# Design review: a minibinder against a cyanobacterial leucine-rich repeat protein

The target is a leucine-rich repeat domain-containing protein from Cyanophyceae, and the sequence used may represent a single domain. The site spans strands rich in glutamate, neighboring loops with several asparagines and a phenylalanine, and a helical edge bearing lysines.

Target sequence: MKRISVLALSLSLWGWGYEVAIAAQPSLGSSFREWCLQRTDLSASSRKTVEVLLKKAGTSNCSQADEILSSLTELNLNFNQITDVSPLSSLSNLTELNLGGNQITDVSPLSGLTNLTELELKNNPIAQPTCPVSPSNVCFF

Starting binder, 91 residues: DRRRRDDRIYRFLKRMYRRTLDLMSRYAQRHPLDAELFDLMNRMQDAFDKIQFFHLRRRRRDRQRRFSRDEELQFVYELQQYRALILARLR

Structure prediction before any mutation:
């Protein structure tokens, strides 16, 4: 069975996003290394966030980037055209995270970042602003 | 006491950087951000990322960094230049 034929059938039956999103997405809480290693198969929105994070880490090496990002207590991602925050879900050492000026609608993937004391979310299209962490005054909408 | 001075300098640069981002956020509520302002903001963020990375390695006693003190000062200079250009656009 030819691999090209399987890909062609997948494309013809459904849009690119359906198969890529279901087959390629790591679960929430997966390490950044896992998101990074699969980045070419992620949805466009998840891949954008991974690429922004690789730029912040200053390396394209997934293990090295994971080590660097996981050590951060502060991360500024303002104005980066981010829509999907799921790749951030394992960065549990963060105490300050700035996501202002992005295109985020769902912040629930951040619920595991329980060390956050400041989460900046201003200028994002969040229709029902519910802070994903406690206490709720951590969040600035 | 050199460590304490370095920490004070870093906190000052971080505070200036965050205030500039806050001003951009307030500006964005009333005005679309054009491509030039996005580019300046990206360049400012890149400079600050280098400063932060250098600061974290100094704190951890990791002396195997690739940047000299002269390179760190160049990133500080770039941060302030891009910040000034941003502030001029926001007035």
């Amino acid at each position: 069975m030819k691999r090209i034929s399987v890909l062609a059938l997948s494309l013809s039956l459904w849009g690119w996003g359906y198969e890529v999103a279901i087959a390629a997405q790591p679960s929430l809480g997966s390490s950044f290394r896992e998101w990074c290693l699969q980045r070419t198969d992620l949805s466009a929105s998840s891949r954008k966030t991974v690429e922004v994070l690789l730029k912040k880490a200053g390396t394209s090496n997934c293990s090295q980037a994971d080590e660097i990002l996981s050590s951060l207590t502060e991360l500024n991602l303002n104005f980066n055209q981010i829509t999907d925050v799921s790749p951030l879900s394992s960065l549990s050492n963060l105490t300050e995270l700035n996501l202002g000026g992005n295109q985020i609608t769902d912040v629930s993937p951040l619920s595991g970042l329980t060390n956050l004391t400041e989460l900046e979310l201003k200028n994002n299209p969040i229709a029902q602003p519910t802070c994903p962490v406690s206490p709720s005054n951590v969040c600035f909408f | 006491d050199r460590r304490r001075r370095d920490d004070r300098i870093y906190r000052f640069l971080k505070r200036m950087y965050r205030r500039t981002l806050d001003l951009m956020s307030r500006y964005a509520q009333r005005h679309p951000l054009d491509a030039e302002l996005f580019d300046l903001m990206n360049r400012m963020q890149d400079a600050f990322d280098k400063i932060q990375f250098f600061h974290l390695r100094r704190r951890r006693r990791d002396r195997q960094r690739r940047f000299s003190r002269d390179e760190e000062l160049q990133f500080v200079y770039e941060l302030q230049q891009y910040r000034a250009l941003i502030l001029a656009r926001l007035r």

All structures and outcomes here are computed predictions, and none comes from an assay.

At the start, binder helix 1 ran from the target's Glu74, Glu96 and Glu118 past Asn76 and Asn78 to Phe79 and Asn123. Helix 2 also reached the target's Lys55 and Lys56. At each step a script made substitutions in the template, meaning the best design so far. Substituted residues always belong to the binder.

## Helix 1 and the acidic strands

Step 1 changed leucine 21 to methionine and aspartate 49 to glutamate, and predicted affinity was lower than the template's. Leu21 in helix 1 had packed against the target's Asn78, while Asp49 in helix 2 had formed a salt bridge with the target's Lys56. Both replacements were longer and more flexible, which may have loosened the fit, but the variant could not be placed reliably enough to tell.

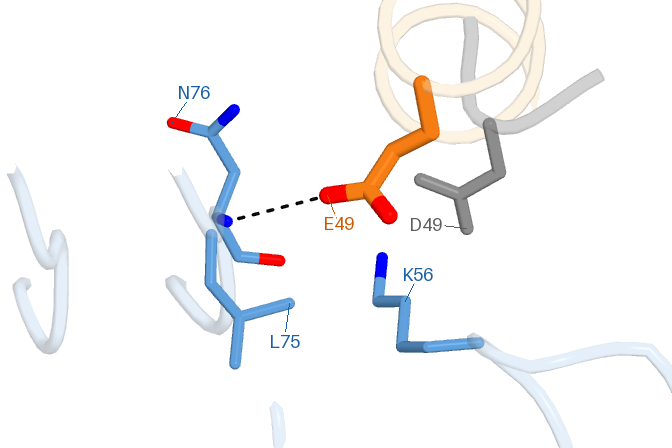
Aspartate 49 to glutamate near target Lys56, Leu75 and Asn76, with the old side chain gray, the new one orange and target residues blue. Throughout, dashed lines are the polar contacts of just the one model drawn; the text follows the consensus of the predictions, so the two can differ.

In step 2, with lysine 14 to arginine and leucine 33 to isoleucine, the modelled complex stayed about as strong, and the template was kept. Lys14 had formed salt bridges with the target's Glu74 and Glu96, and Leu33, in a binder loop, had rested on the target's Phe79. Preserving the charge of one and the hydrophobicity of the other plausibly sufficed, although the variant's pose was uncertain.

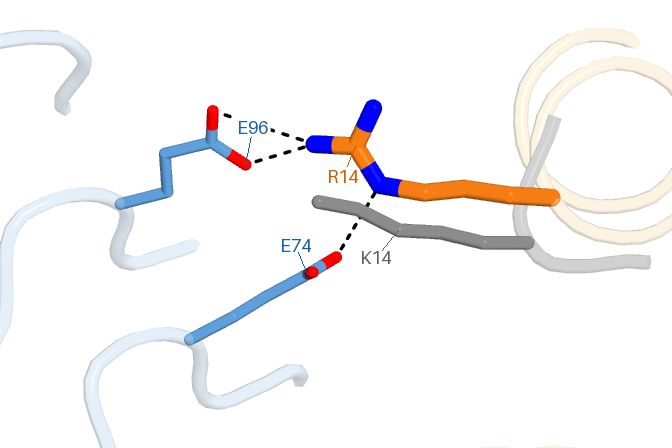
Lysine 14 to arginine, with target Glu74 and Glu96.

Step 3, tyrosine 17 to phenylalanine, gave a better predicted binder and became the template. Both rings packed from helix 1 against the target's Asn76, so the contacts did not explain the gain. One possibility is that the tyrosine hydroxyl had been partly buried without a good hydrogen-bond partner.

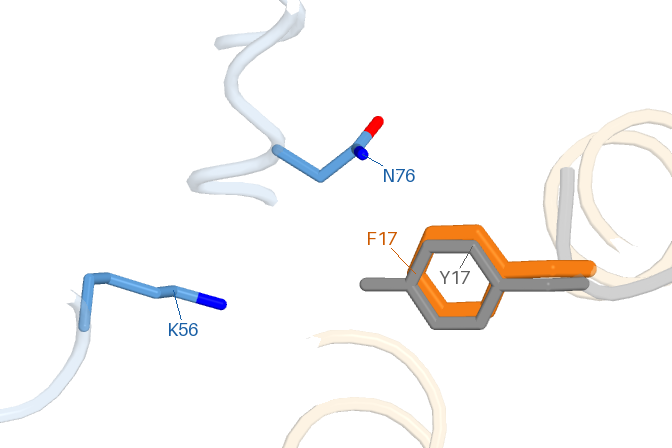
Tyrosine 17 to phenylalanine, with target Lys56 and Asn76.

With lysine 14 to glutamate and arginine 26 to alanine in step 4, predicted binding worsened greatly, and no dependable pose emerged. Arg26 had only grazed the target's Asn123. The likelier cause was the charge reversal, which replaced the partner of the target's Glu74 and Glu96 with a side chain that would repel them, though the pair was not separated.

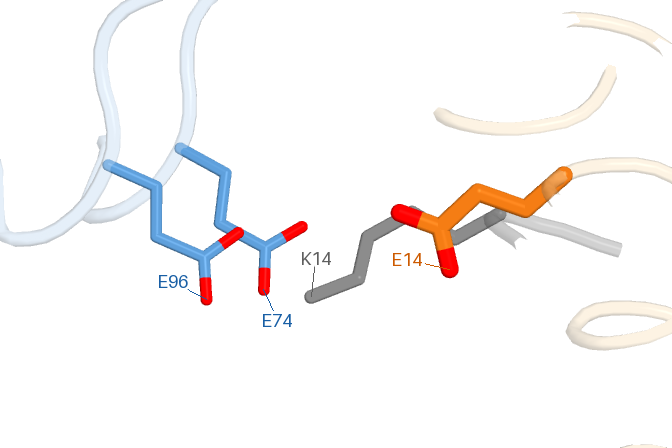
Lysine 14 to glutamate, with target Glu74 and Glu96.

In step 5, lysine 14 to asparagine had an unfavorable predicted effect on binding. The pose was again unresolved, but a short, neutral amide cannot form salt bridges to the target's Glu74 and Glu96. This single substitution, read alongside the arginine and glutamate variants, suggested that the position needed a positive charge.

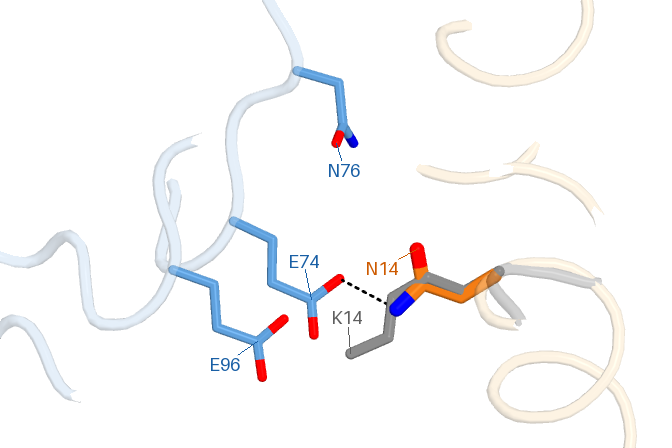
Lysine 14 to asparagine, with target Glu74, Asn76 and Glu96.

## Packing along the two helices

Step 6 combined phenylalanine 17 to isoleucine with methionine 41 to phenylalanine, and affinity was predicted to fall. Phe17 had lain against the target's Asn76, and Met41 in helix 2 against the target's Phe79. A branched isoleucine may cover an amide less well than a flat ring does, but without a trustworthy pose neither substitution could be singled out.

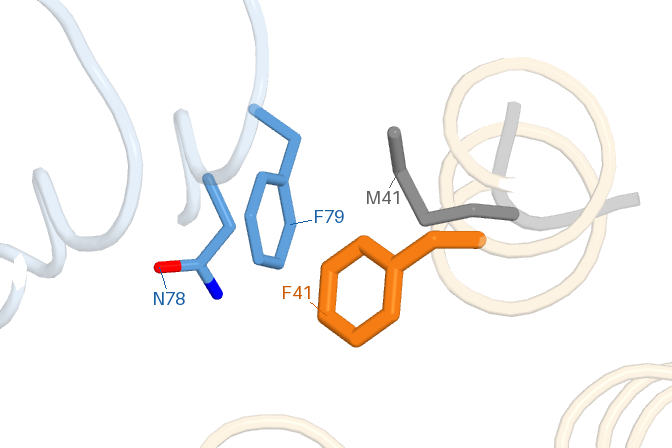
Methionine 41 to phenylalanine, with target Asn78 and Phe79.

After phenylalanine 17 to glycine and leucine 56 to aspartate in step 7, the modelled complex weakened sharply and had no clear pose. Glycine removed the ring that had covered the target's Asn76, and it also tends to destabilize helices. Binder Leu56, in helix 2, had only brushed the target's Leu72, but an acid there might have been repelled by the target's nearby Glu74.

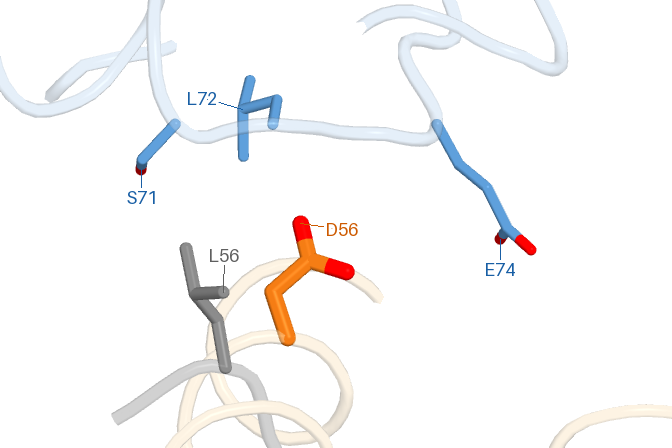
Leucine 56 to aspartate, with target Ser71, Leu72 and Glu74.

Step 8, phenylalanine 17 to leucine with asparagine 42 to arginine, produced a much poorer predicted binder that could not be positioned with confidence. Asn42 in helix 2 had made only slight contact with the target's Phe79, and a bulky arginine may have crowded it. Every nonaromatic replacement of Phe17 had now fared badly, suggesting a preference for a ring, though each came with another substitution.

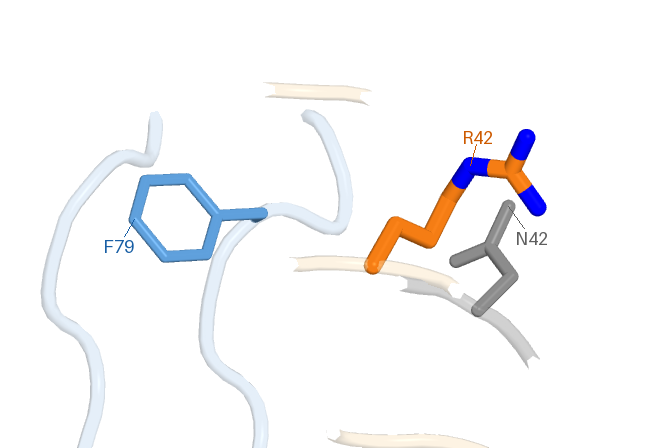
Asparagine 42 to arginine, with target Phe79.

With phenylalanine 53 to proline in step 9, computed binding worsened. Phe53 had packed on the target's Ile68 in the starting design, but neither it nor proline held a steady contact here. Hydrogen bonds were lost elsewhere, from binder Gln29 to the target's Asn123 and from binder Gln52 to the backbone of the target's Glu74. Proline probably distorted helix 2 right beside Gln52.

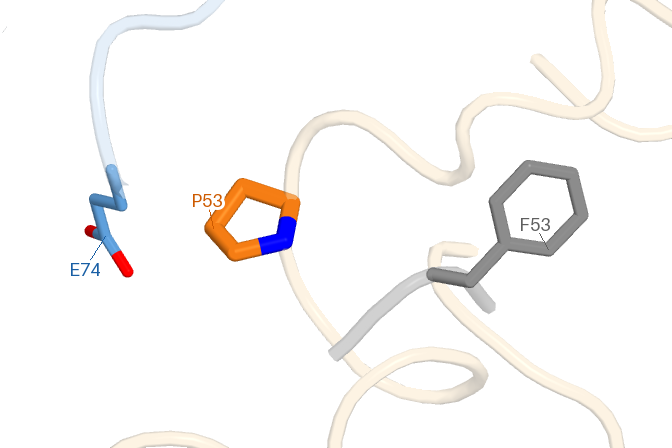
Phenylalanine 53 to proline, with target Glu74 and the old binder laid onto the new pose.

For step 10, leucine 33 to phenylalanine with phenylalanine 53 to histidine, the predicted effect was unfavorable and the pose uncertain. A ring may have been too large for the place Leu33 occupied against the target's Phe79. Alternatively, since both replacements of Phe53 accompanied losses, that side chain may have supported the binder's own structure.

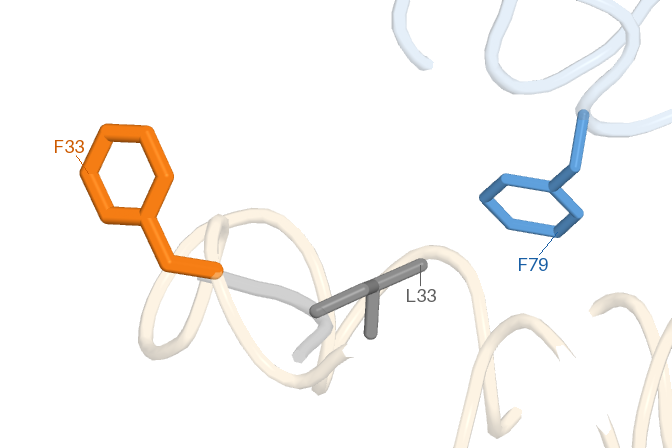
Leucine 33 to phenylalanine, with target Phe79 and the variant laid onto the earlier design's pose.

The step 11 variant, alanine 28 to serine with phenylalanine 48 to valine, had far lower predicted affinity and no reliable pose. Ala28 had only just reached the target's Phe79, and Phe48 the target's Asn76, so lost contacts hardly explained the size of the drop. Serine and valine both favor helices less than the residues they replaced, and the smaller valine may have left a cavity.

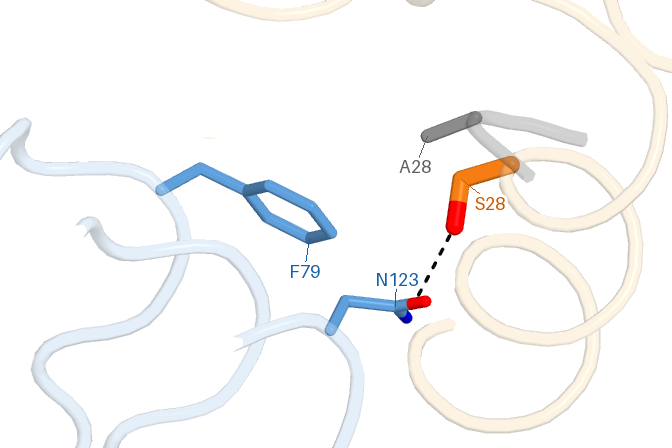
Alanine 28 to serine, with target Phe79 and Asn123.

With arginine 18 to histidine and leucine 33 to phenylalanine in step 12, the complex was predicted to weaken severely, and its arrangement was unclear. Arg18 in helix 1 had formed salt bridges with the target's Glu96 and Glu118, which a shorter, mostly neutral histidine would struggle to keep. The ring at position 33 had also featured in the milder loss of step 10 and may have contributed.

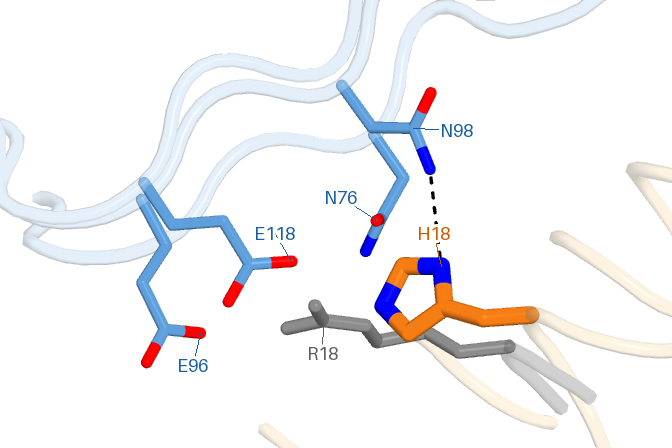
Arginine 18 to histidine, with target Asn76, Glu96, Asn98 and Glu118.

## The target's loops and the rim of the site

Step 13, serine 25 to histidine, made a better predicted binder and was carried forward. In the template, position 25 of helix 1 had offered only a backbone hydrogen bond to the target's Asn123. Histidine kept it, added hydrogen bonds to the target's Asn78 and Asn123, and packed on the target's Phe79 and Gly100. A polar ring apparently suited this mixed surface by filling space while satisfying amides.

Binder Gln45 also gained a hydrogen bond to the target's Asn78. The bonds from binder Gln29 and Gln52 that had vanished in step 9 were lost here too, so they were evidently dispensable.

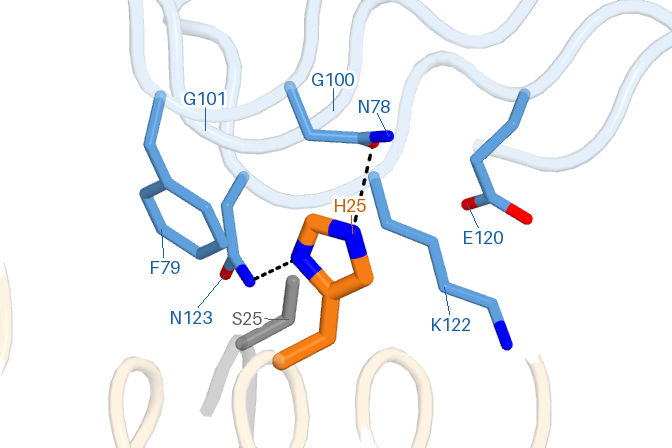
Serine 25 to histidine, with target residues including Asn78, Phe79, Gly100 and Asn123.

With phenylalanine 38 to asparagine and leucine 56 to glutamine in step 14, predicted binding improved, and this variant became the template. In helix 2, position 38 traded packing on the target's Phe79 for a hydrogen bond to its backbone. Gln56 lightly touched the target's Ser71, Leu72 and Thr73, where leucine had no stable contact.

Elsewhere, binder Asp46 gained a salt bridge to the target's Lys56 and binder Gln52 a hydrogen bond to the target's Asn76, while binder His25 lost its bond to the target's Asn78. Neutral amides plausibly suited these polar edges, but the credit could not be divided.

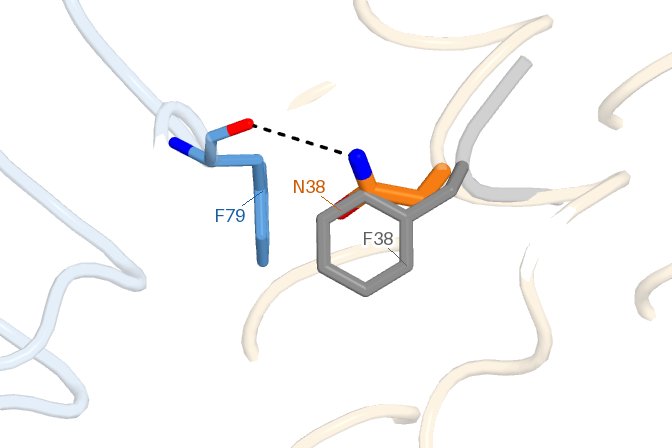
Phenylalanine 38 to asparagine, with target Phe79.

In step 15, leucine 40 to alanine with serine 68 to threonine had an unfavorable computed effect. Neither position, in helix 2 and a binder loop respectively, touched the target steadily before or after. Binder Gln56 gained contacts with the target's Thr73 and Glu74, but binder Asn38 and Asn42 lost their hydrogen bonds to the target's loop at Phe79 and Asn80. Helix 2 may have shifted, gaining at one end and losing more at the other.

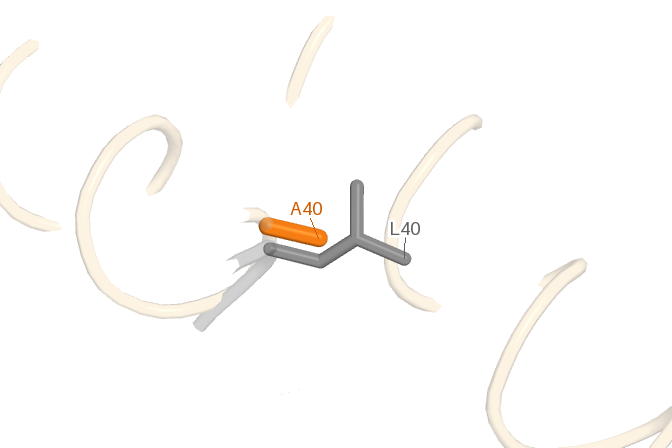
Leucine 40 to alanine, with no target residue close enough to be drawn.

Step 16 paired arginine 3 to lysine with methionine 41 to phenylalanine, and predicted affinity rose, making this the template. Position 3 had no lasting target contact with either side chain. Met41 had packed on the target's Phe79, whereas Phe41 covered both that residue and the target's Asn78, making it the likelier contributor. Its poorer showing in step 6 may have reflected the accompanying loss of Phe17 or the different template.

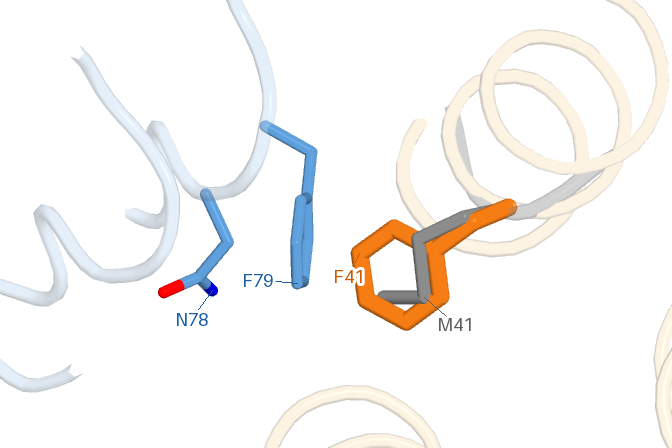
Methionine 41 to phenylalanine, with target Asn78 and Phe79.

With glutamine 45 to lysine and phenylalanine 48 to arginine in step 17, the modelled complex weakened greatly and lacked a credible pose. Gln45 in helix 2 had packed on the target's Asn76 and Asn78 and hydrogen-bonded to the latter's side chain and backbone. Lysine cannot both donate and accept hydrogen bonds as glutamine does. Losing Phe48, which skimmed the target's Asn76, may also have mattered, as in step 11.

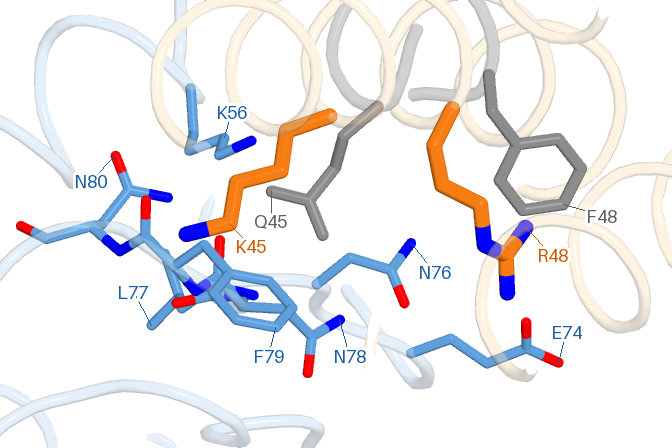
Glutamine 45 to lysine and phenylalanine 48 to arginine, with target residues including Lys56, Asn76 and Asn78, and the variant laid onto the earlier design's pose.

Step 18, asparagine 42 to leucine with leucine 87 to aspartate, gave a roughly equivalent predicted binder and was not adopted. Asn42's hydrogen bond to the backbone of the target's Phe79 gave way to faint contacts with the target's Asn78, Phe79 and Asn80, suggesting that this bond was not essential. Position 87, in helix 3, had no steady target contact in either form.

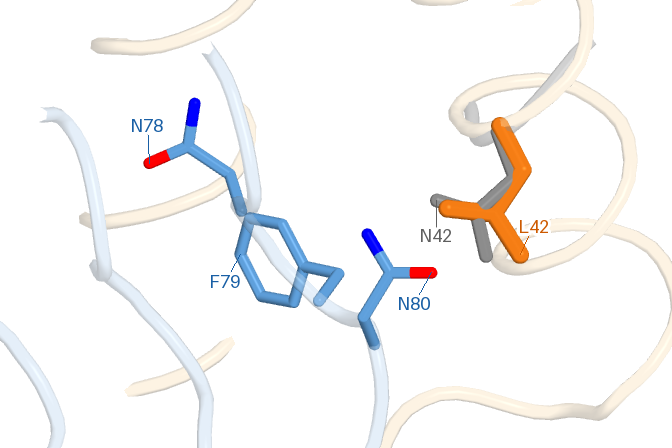
Asparagine 42 to leucine, with target Asn78, Phe79 and Asn80.

With aspartate 1 to serine in step 19, predicted binding held about level, and the template stood. Neither residue at the binder's N-terminus engaged the target consistently, so removing this charge presumably left the interface undisturbed.

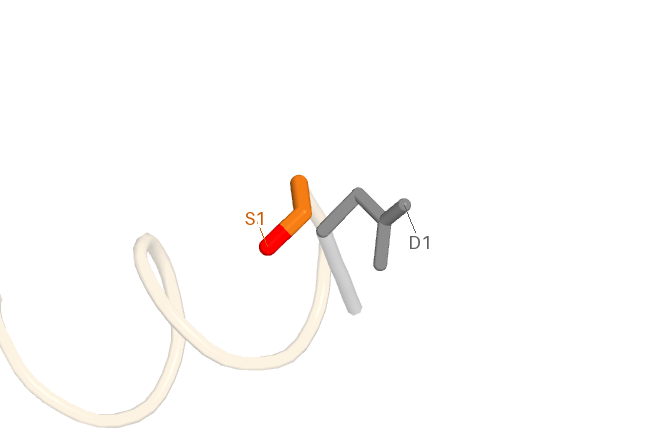
Aspartate 1 to serine, with no target residue close enough to be drawn.

## The resulting interface

The best design came from step 16. It had a confidently modelled interface and was predicted to bind far better than the start. It carried arginine 3 to lysine, tyrosine 17 to phenylalanine, serine 25 to histidine, phenylalanine 38 to asparagine, methionine 41 to phenylalanine and leucine 56 to glutamine.

Final binder: DRKRRDDRIYRFLKRMFRRTLDLMHRYAQRHPLDAELNDLFNRMQDAFDKIQFFHQRRRRRDRQRRFSRDEELQFVYELQQYRALILARLR

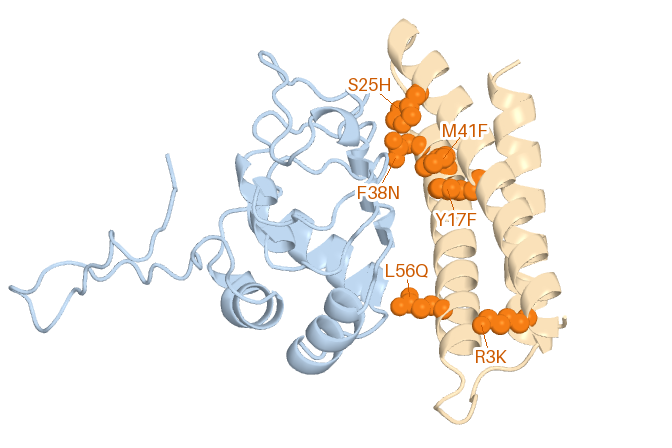
The whole final complex, with the target pale blue, the binder pale orange and side chains that differ from the start as orange spheres.

The predictions favored long, positive side chains at binder positions 14 and 18, facing the target's Glu74, Glu96 and Glu118, and phenylalanine at 17 over the target's Asn76. They favored surrounding the target's Phe79 with binder Leu21, Met24, Ala28, Leu33 and Phe41, together with His25, which also reached the target's Gly100, Lys122 and Asn123. The gains at 17 and 25 were the best supported, since each was tested alone.

Along helix 2, the favored design placed neutral amides at 38, 45, 52 and 56 against the target's backbone and polar side chains, and aspartates at 46 and 49 against its helical lysines. The predictions argued against losing the positive charge at 14 or putting proline at 53. Less directly, from paired substitutions, they also disfavored histidine at 18, nonaromatic residues at 17 or 48, phenylalanine at 33, lysine at 45 and trimming Leu40.